Q: The target is pyrroline-5-carboxylate reductase from Actinomycetes: MSGTIGFIGVGEIAAAMIEGLASAEEPPESLVLSPRGRNNVTSLAQRFPGLVTVAADNQAVADAADTIIVAVLPEQVAEVLEPVAFRDAHVLISALAGVTIAEVRAAVGVDVPVIRAIPMPPVRNRAVATVVTPQHPTATAIFDVLGGTLPVADEAALSVFSSVTGAVSGYLKYLAVVCSWAESQGVPREDAERFLRDLFAGLSPAIKDTNTPMEQVVSDHETPGGLNEQLRTTFFEETGTASLQKALDELHARVTGS

The starting nanobody, numbered sequentially along its chain, is: QVQLVESGGGLVQAGGSLRLSCAASGSTSSIWADGWYRQAPGKERELVAAIGVRKGYAYYADSVKGRFTISRDNAKNTVYLQMNSLKPEDTAVYYCAALLSGERGRYWGQGTQVTVSS

In silico complex, binder last:
Amino acid sequence: MSGTIGFIGVGEIAAAMIEGLASAEEPPESLVLSPRGRNNVTSLAQRFPGLVTVAADNQAVADAADTIIVAVLPEQVAEVLEPVAFRDAHVLISALAGVTIAEVRAAVGVDVPVIRAIPMPPVRNRAVATVVTPQHPTATAIFDVLGGTLPVADEAALSVFSSVTGAVSGYLKYLAVVCSWAESQGVPREDAERFLRDLFAGLSPAIKDTNTPMEQVVSDHETPGGLNEQLRTTFFEETGTASLQKALDELHARVTGS
Amino acid sequence: QVQLVESGGGLVQAGGSLRLSCAASGSTSSIWADGWYRQAPGKERELVAAIGVRKGYAYYADSVKGRFTISRDNAKNTVYLQMNSLKPEDTAVYYCAALLSGERGRYWGQGTQVTVSS
């Protein structure tokens, strides 16, 4: 990709995006960072000299780049964006949780493209697709470098995907619970963790196979009457599915601001 | 913290007009954007229009462009939705929303019913 990309707000997810872009085979010509978020900003400028530069303020970021990624906290939208004079040539990519495109435009005050995105930490290694809405060539060019772009129809669909991201720690907790159970049976915790980390990491090729539906991936890892089938059946058929769906419904209500 | 009170809903014939008002009280100097949302039975709440307090930029959903106008009286801390050329599909509970600097999420009014008869 070519050109200059500006970042207003350099928290953890923006830092992950900058690392992913800066280490790509064809990085952008320049990455211009707002000065806020000093630990990340200083570290990135030291790691990527000549590519990453730090602007004096948010206006200087907007002056230097036509593409602006906004990654401040949602409560900072007005403080950060209202003082900035944006140009008709700007394209904004918003990573703000719970702030709609219309609300970003209200702070920006110019009728420019605004794309919402949900970048996740693996973009640091260019290893995950990013959900975006609406589809736009500028966002696609950036997120394809970072692991892919998943355009969705509207902000309602984006909110569903935002809710889905909450499943990550629940999955990891599932593994931790299995480790705790093994420990309660007399297995050293370190051994249980080593075994489960290796076992579940080894599933990555099967999970990544888009030609196989997820329910088929489940059945492919079972034998009839086997231990995997028994645990899955006992856990999910009794209460597990309903409990997870209820938790996702509550999370979705939170994400949509109901 | 703010409180929002909508008014101006009611029953109107198709092709008619209605004006909604939303008066804000409390920490109103922190409001940086206002919006009108609507929710029809069995549907999710959807954004209808939004306006920035400082810059005055107005946004409209495609379904209402050219028919609805959002405006704000900054002295009164009141946001309006002028609804013209109303259609039966505009029937919904309309909610006022406000975004405050330094806070996450939205403050909501209690809603006002708009019913458009054919």

A: All structures and binding effects here come from computer predictions, not laboratory measurements.

Q: The binder's Leu99, in CDR3, rests against Glu103 on a target helix. Does Leu99 to Ile leave predicted binding better or worse?

A: Far worse. The binder no longer has a reliable placement. Isoleucine branches closer to the backbone, which may suit this spot poorly.

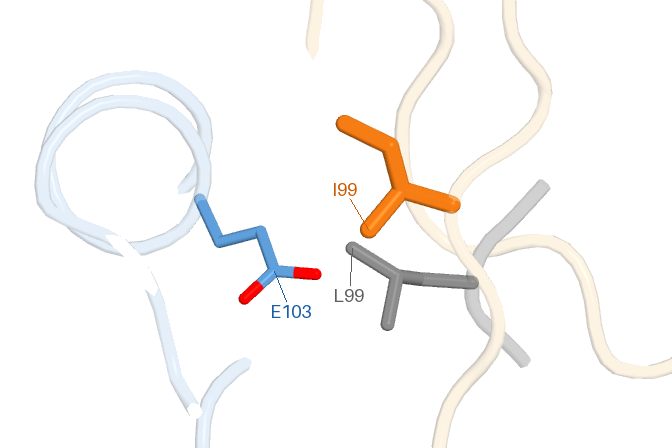
Leu99 to Ile beside target Glu103, with the old side chain gray, the new one orange and the target blue. Each close-up shows one of several predicted models, with close polar atoms joined by dashes; the text follows the consensus of the predictions, so the two can differ.

Q: Arg106 in CDR3 forms a salt bridge with target Glu103 and hydrogen-bonds to the backbone of Gly98. Is the expected effect of Arg106 to Asp on affinity positive, negative or null?

A: Strongly negative, with no convincing complex. Aspartate probably turns attraction to Glu103 into repulsion.

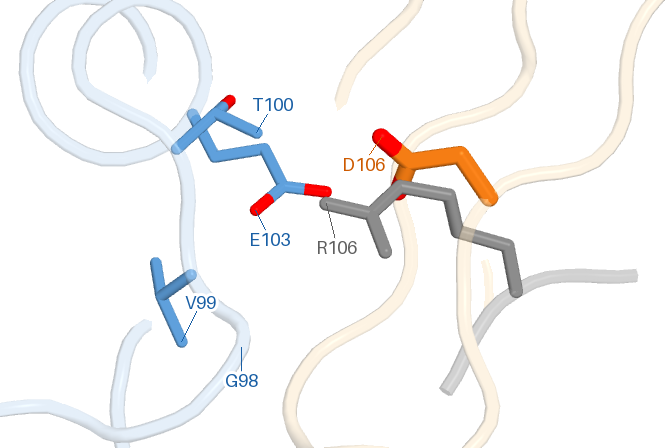
Arg106 to Asp, with target Gly98, Thr100 and Glu103.

Q: Tyr57 in CDR2 lies against target Arg105, Gly109, Val110 and Asp111, hydrogen-bonding to the aspartate. Would Tyr57 to Ile help or hurt?

A: It is predicted to hurt badly, and the docking becomes uncertain. Isoleucine lacks the broad ring and hydroxyl that seem to suit this stretch, which is mostly loop.

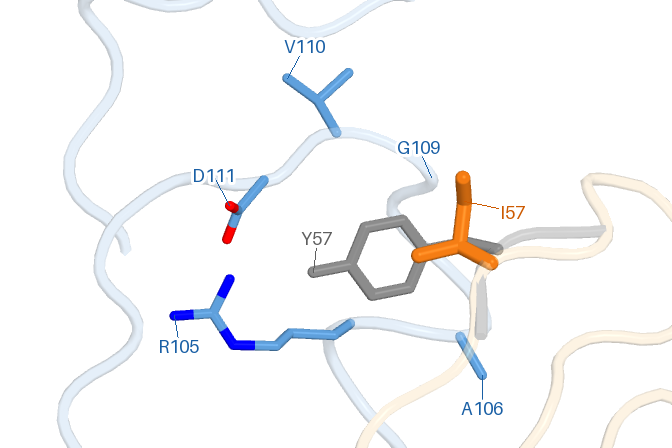
Tyr57 to Ile, with target Arg105, Gly109, Val110 and Asp111.

Q: Gly102 in CDR3 shares a backbone-to-backbone hydrogen bond with target Glu75. Is Gly102 to Ile predicted to strengthen or weaken binding?

A: To weaken it greatly. No dependable arrangement emerges. A branched side chain may prevent a loop shape that flexible glycine allows.

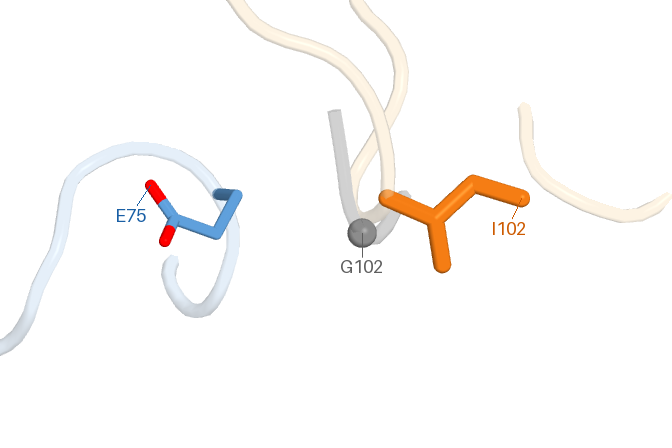
Gly102 to Ile beside target Glu75.

Q: Tyr59 in CDR2 leans on target Ala102. How would you tag Tyr59 to Leu: better, worse or tie?

A: Worse, by prediction, with the binder's position unresolved. Leucine may cover this helix surface less well than a flat ring.

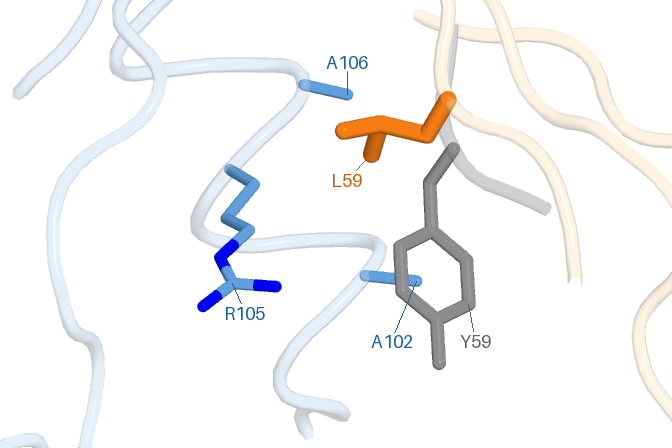
Tyr59 to Leu, with target Ala102, Arg105 and Ala106.

Q: In CDR2, Arg54 touches target Glu82, while Tyr57 covers the patch around target Asp111. Would Arg54 to Phe plus Tyr57 to Ile improve the binder?

A: Probably not; it looks far worse, and its contacts cannot be assigned reliably. The isoleucine swap is already damaging alone, so phenylalanine's share is unclear.

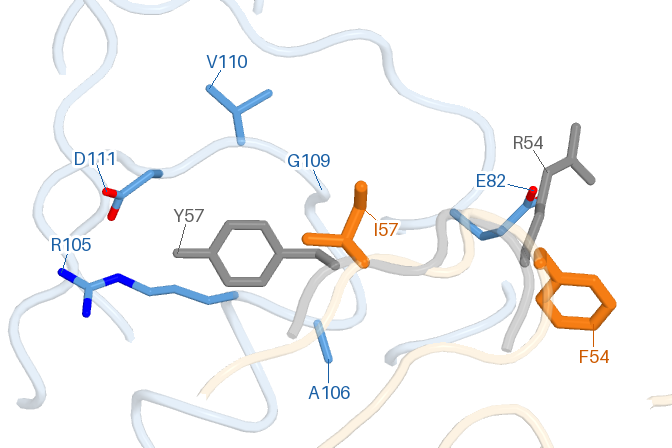
Arg54 to Phe and Tyr57 to Ile, with target Glu82, Arg105 and Asp111.

Q: At those same contacts, does Arg54 to Lys plus Tyr57 to Ile leave modelled binding better or worse?

A: Worse, so the starting design remains the running best. Lys54 still meets target Glu82, but Ile57 keeps only Gly109 and loses the hydrogen bond. The drop is smaller than with Ile57 alone, hinting that lysine softens it.

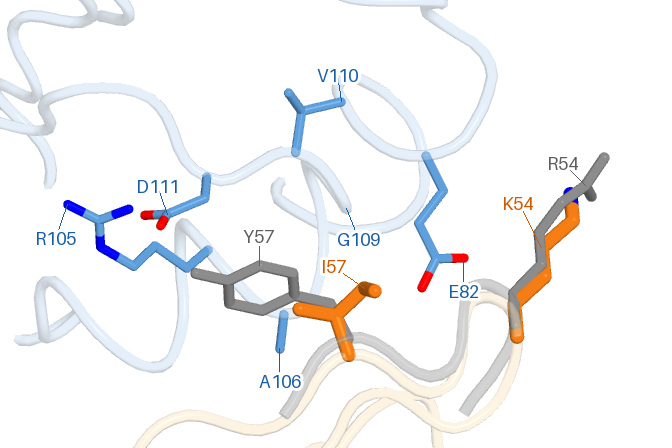
Arg54 to Lys and Tyr57 to Ile, with target Glu82, Gly109 and Asp111.

Q: Asp34 in CDR1 has no consistent target contact, and Arg54 sits against target Glu82. Is the computed effect of Asp34 to Asn plus Arg54 to Lys positive, negative or null?

A: Positive, and this variant becomes the running best. Lys54 keeps a positive charge by Glu82, and Asn34 still lacks a steady partner. The contacts don't explain the gain, and neither swap can take sole credit.

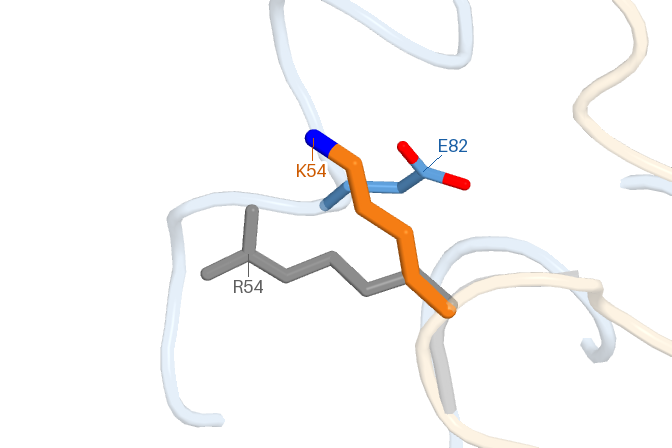
Arg54 to Lys beside target Glu82.

Q: Ser101 in CDR3 just grazes target Glu75 and Ala78. Would Ser101 to Thr help or hurt?

A: Neither, really, in the prediction, so serine stays. Threonine only brushes Ala78, and its extra methyl probably finds little to press against.

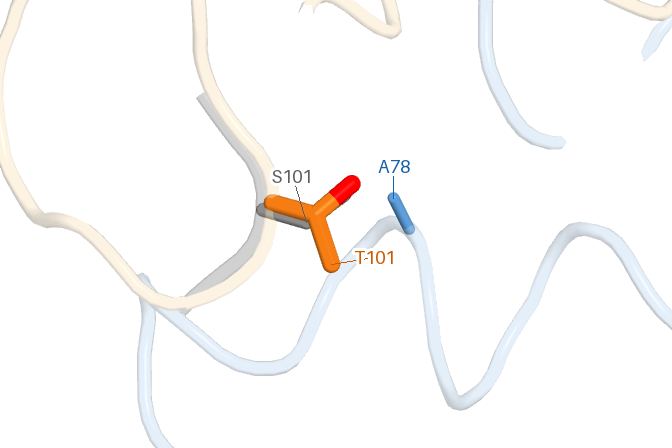
Ser101 to Thr beside target Ala78.

Q: Gly52 in CDR2 makes glancing contact with target Ala106. Is Gly52 to Arg predicted to strengthen or weaken binding?

A: To weaken it sharply, leaving no trustworthy fit. There is probably too little room for arginine against this helix.

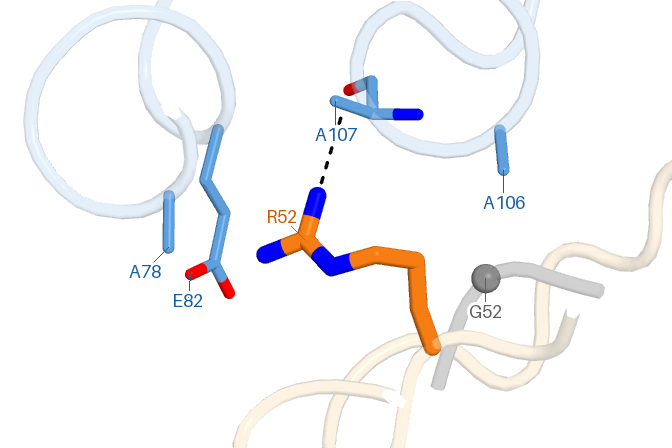
Gly52 to Arg, with target Ala78, Glu82, Ala106 and Ala107.

Q: Ala33 in CDR1 also scarcely reaches target Ala106. Is Ala33 to Val better, worse or a tie?

A: Better, as modelled, and it joins the running best. Val33 now sits against Ala106, its added methyl groups likely filling a small nonpolar gap.

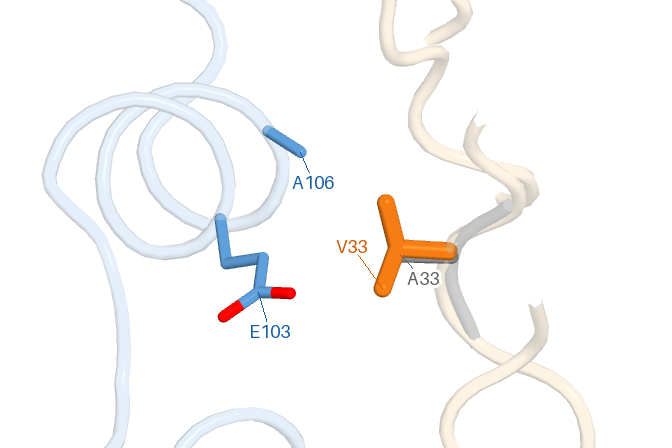
Ala33 to Val, with target Glu103 and Ala106.

Q: The binder's Gly102 has that backbone bond to target Glu75. Would Gly102 to Lys make the design better?

A: Probably not; it looks worse. The bond survives, but lysine gains no salt bridge. Since isoleucine also fares poorly, the loop may need glycine's backbone freedom.

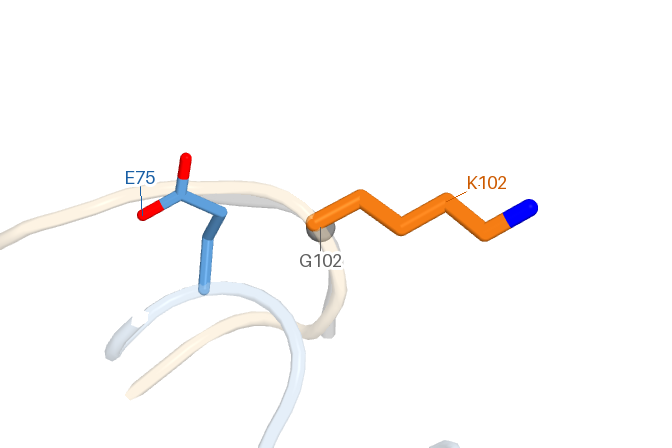
Gly102 to Lys beside target Glu75.

Q: The binder's Leu99 presses on target Glu103. Does Leu99 to Asn leave predicted binding better or worse than the running best?

A: Better, and the swap is kept. Asn99 hydrogen-bonds to Glu103, while the binder's framework Tyr37 loses its own bond to that residue. An amide plausibly suits the carboxylate better than nonpolar leucine or isoleucine.

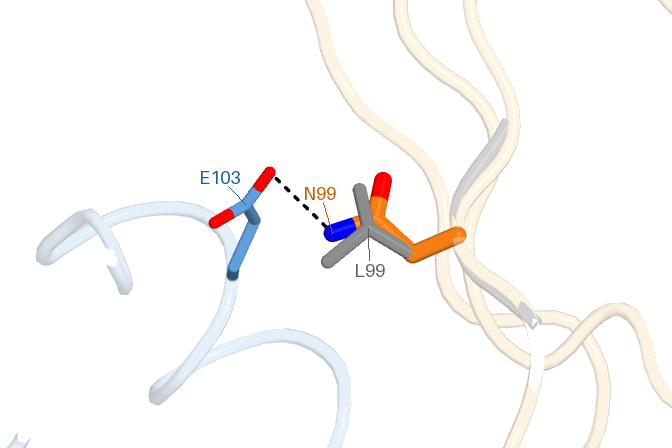
Leu99 to Asn beside target Glu103.

Q: The binder's Arg106 holds target Glu103 and the Gly98 backbone. Is the expected effect of Arg106 to Tyr positive, negative or null?

A: Strongly negative. Tyrosine hydrogen-bonds to Glu103, but the salt bridge and Gly98 bond disappear, as does the bridge from binder Arg104 to target Glu75. Together with the aspartate variant, this suggests that arginine's charge and reach matter.

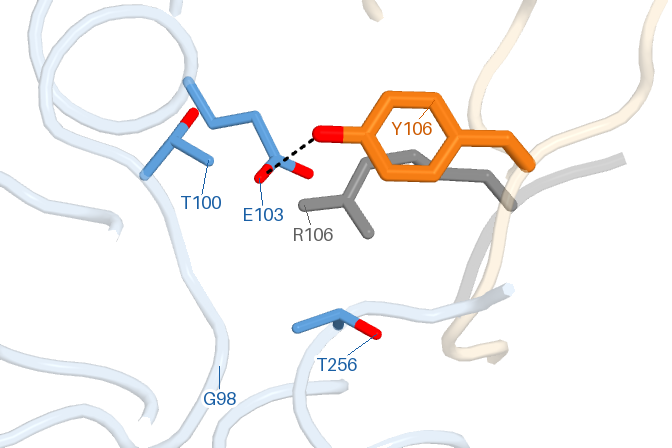
Arg106 to Tyr, with target Gly98, Thr100, Glu103 and Thr256.

Q: The binder's Tyr59 rests on target Ala102. Would Tyr59 to Trp help or hurt?

A: Neither; predicted binding is about equal, so tyrosine stays. Tryptophan keeps the Ala102 contact. Given leucine's result, an aromatic face seems useful, while extra size adds little.

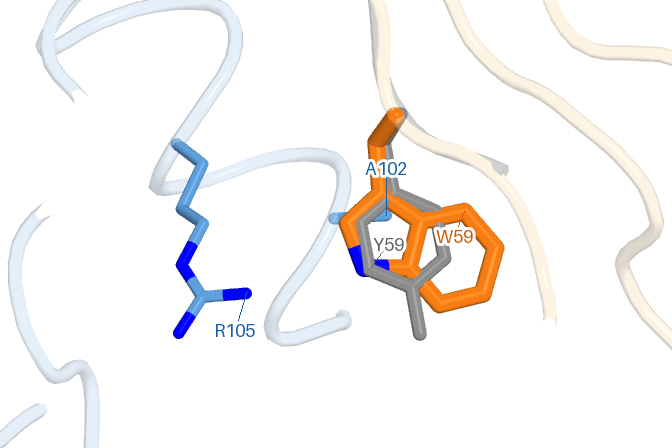
Tyr59 to Trp, with target Ala102 and Arg105.

Q: Ile51 in CDR2 only skims target Ala106. Is Ile51 to Phe predicted to strengthen or weaken binding?

A: Neither, and isoleucine is retained. Phenylalanine's contact is just as marginal, so this side chain probably contributes little to the interface.

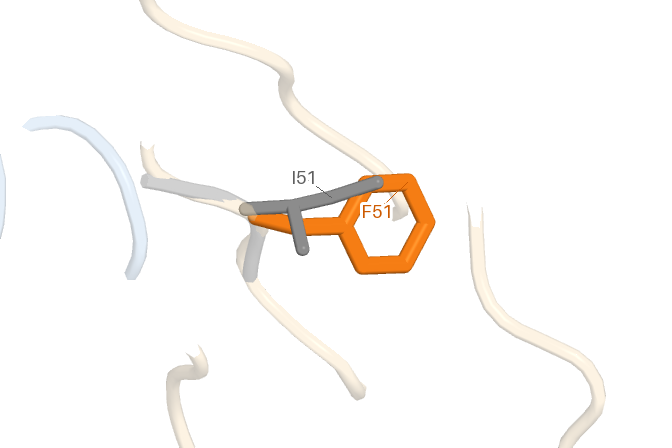
Ile51 to Phe, with no target residue near enough to draw.

Q: Which design is best overall?

A: The one combining Ala33 to Val, Asp34 to Asn, Arg54 to Lys and Leu99 to Asn. It is predicted to be far better than the start, with a confidently modelled interface: QVQLVESGGGLVQAGGSLRLSCAASGSTSSIWVNGWYRQAPGKERELVAAIGVKKGYAYYADSVKGRFTISRDNAKNTVYLQMNSLKPEDTAVYYCAANLSGERGRYWGQGTQVTVSS

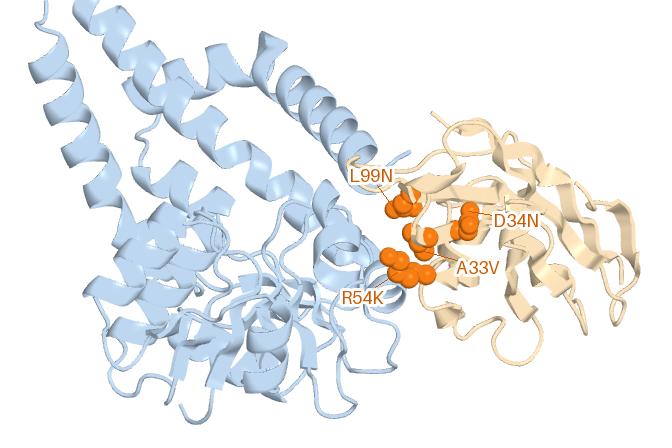
The final complex, with the target pale blue, the binder pale orange and the changed side chains as orange spheres.

Q: What does this target want from a binder?

A: The predictions favor polar partners for its acidic residues. Target Glu103 takes a positive charge from Arg106 and an amide from Asn99. Target Glu75 pairs with Arg104 and the Gly102 backbone, Glu82 lies against Lys54, and the Asp111 patch suits the ring and hydroxyl of Tyr57.

For the target's helical alanines, they favor nonpolar cover: Val33 on Ala106 and an aromatic residue at binder position 59 on Ala102. The binder's Trp32 also covers helix surface, while Lys55 and Trp108 bond to target backbone, though no swap tests these or Arg104.

They argue against bulky replacements for binder Gly52 and Gly102, aliphatic ones for Tyr57 and Tyr59, isoleucine at 99, and losing the charge of Arg106. The swaps at binder positions 51 and 101 make little predicted difference.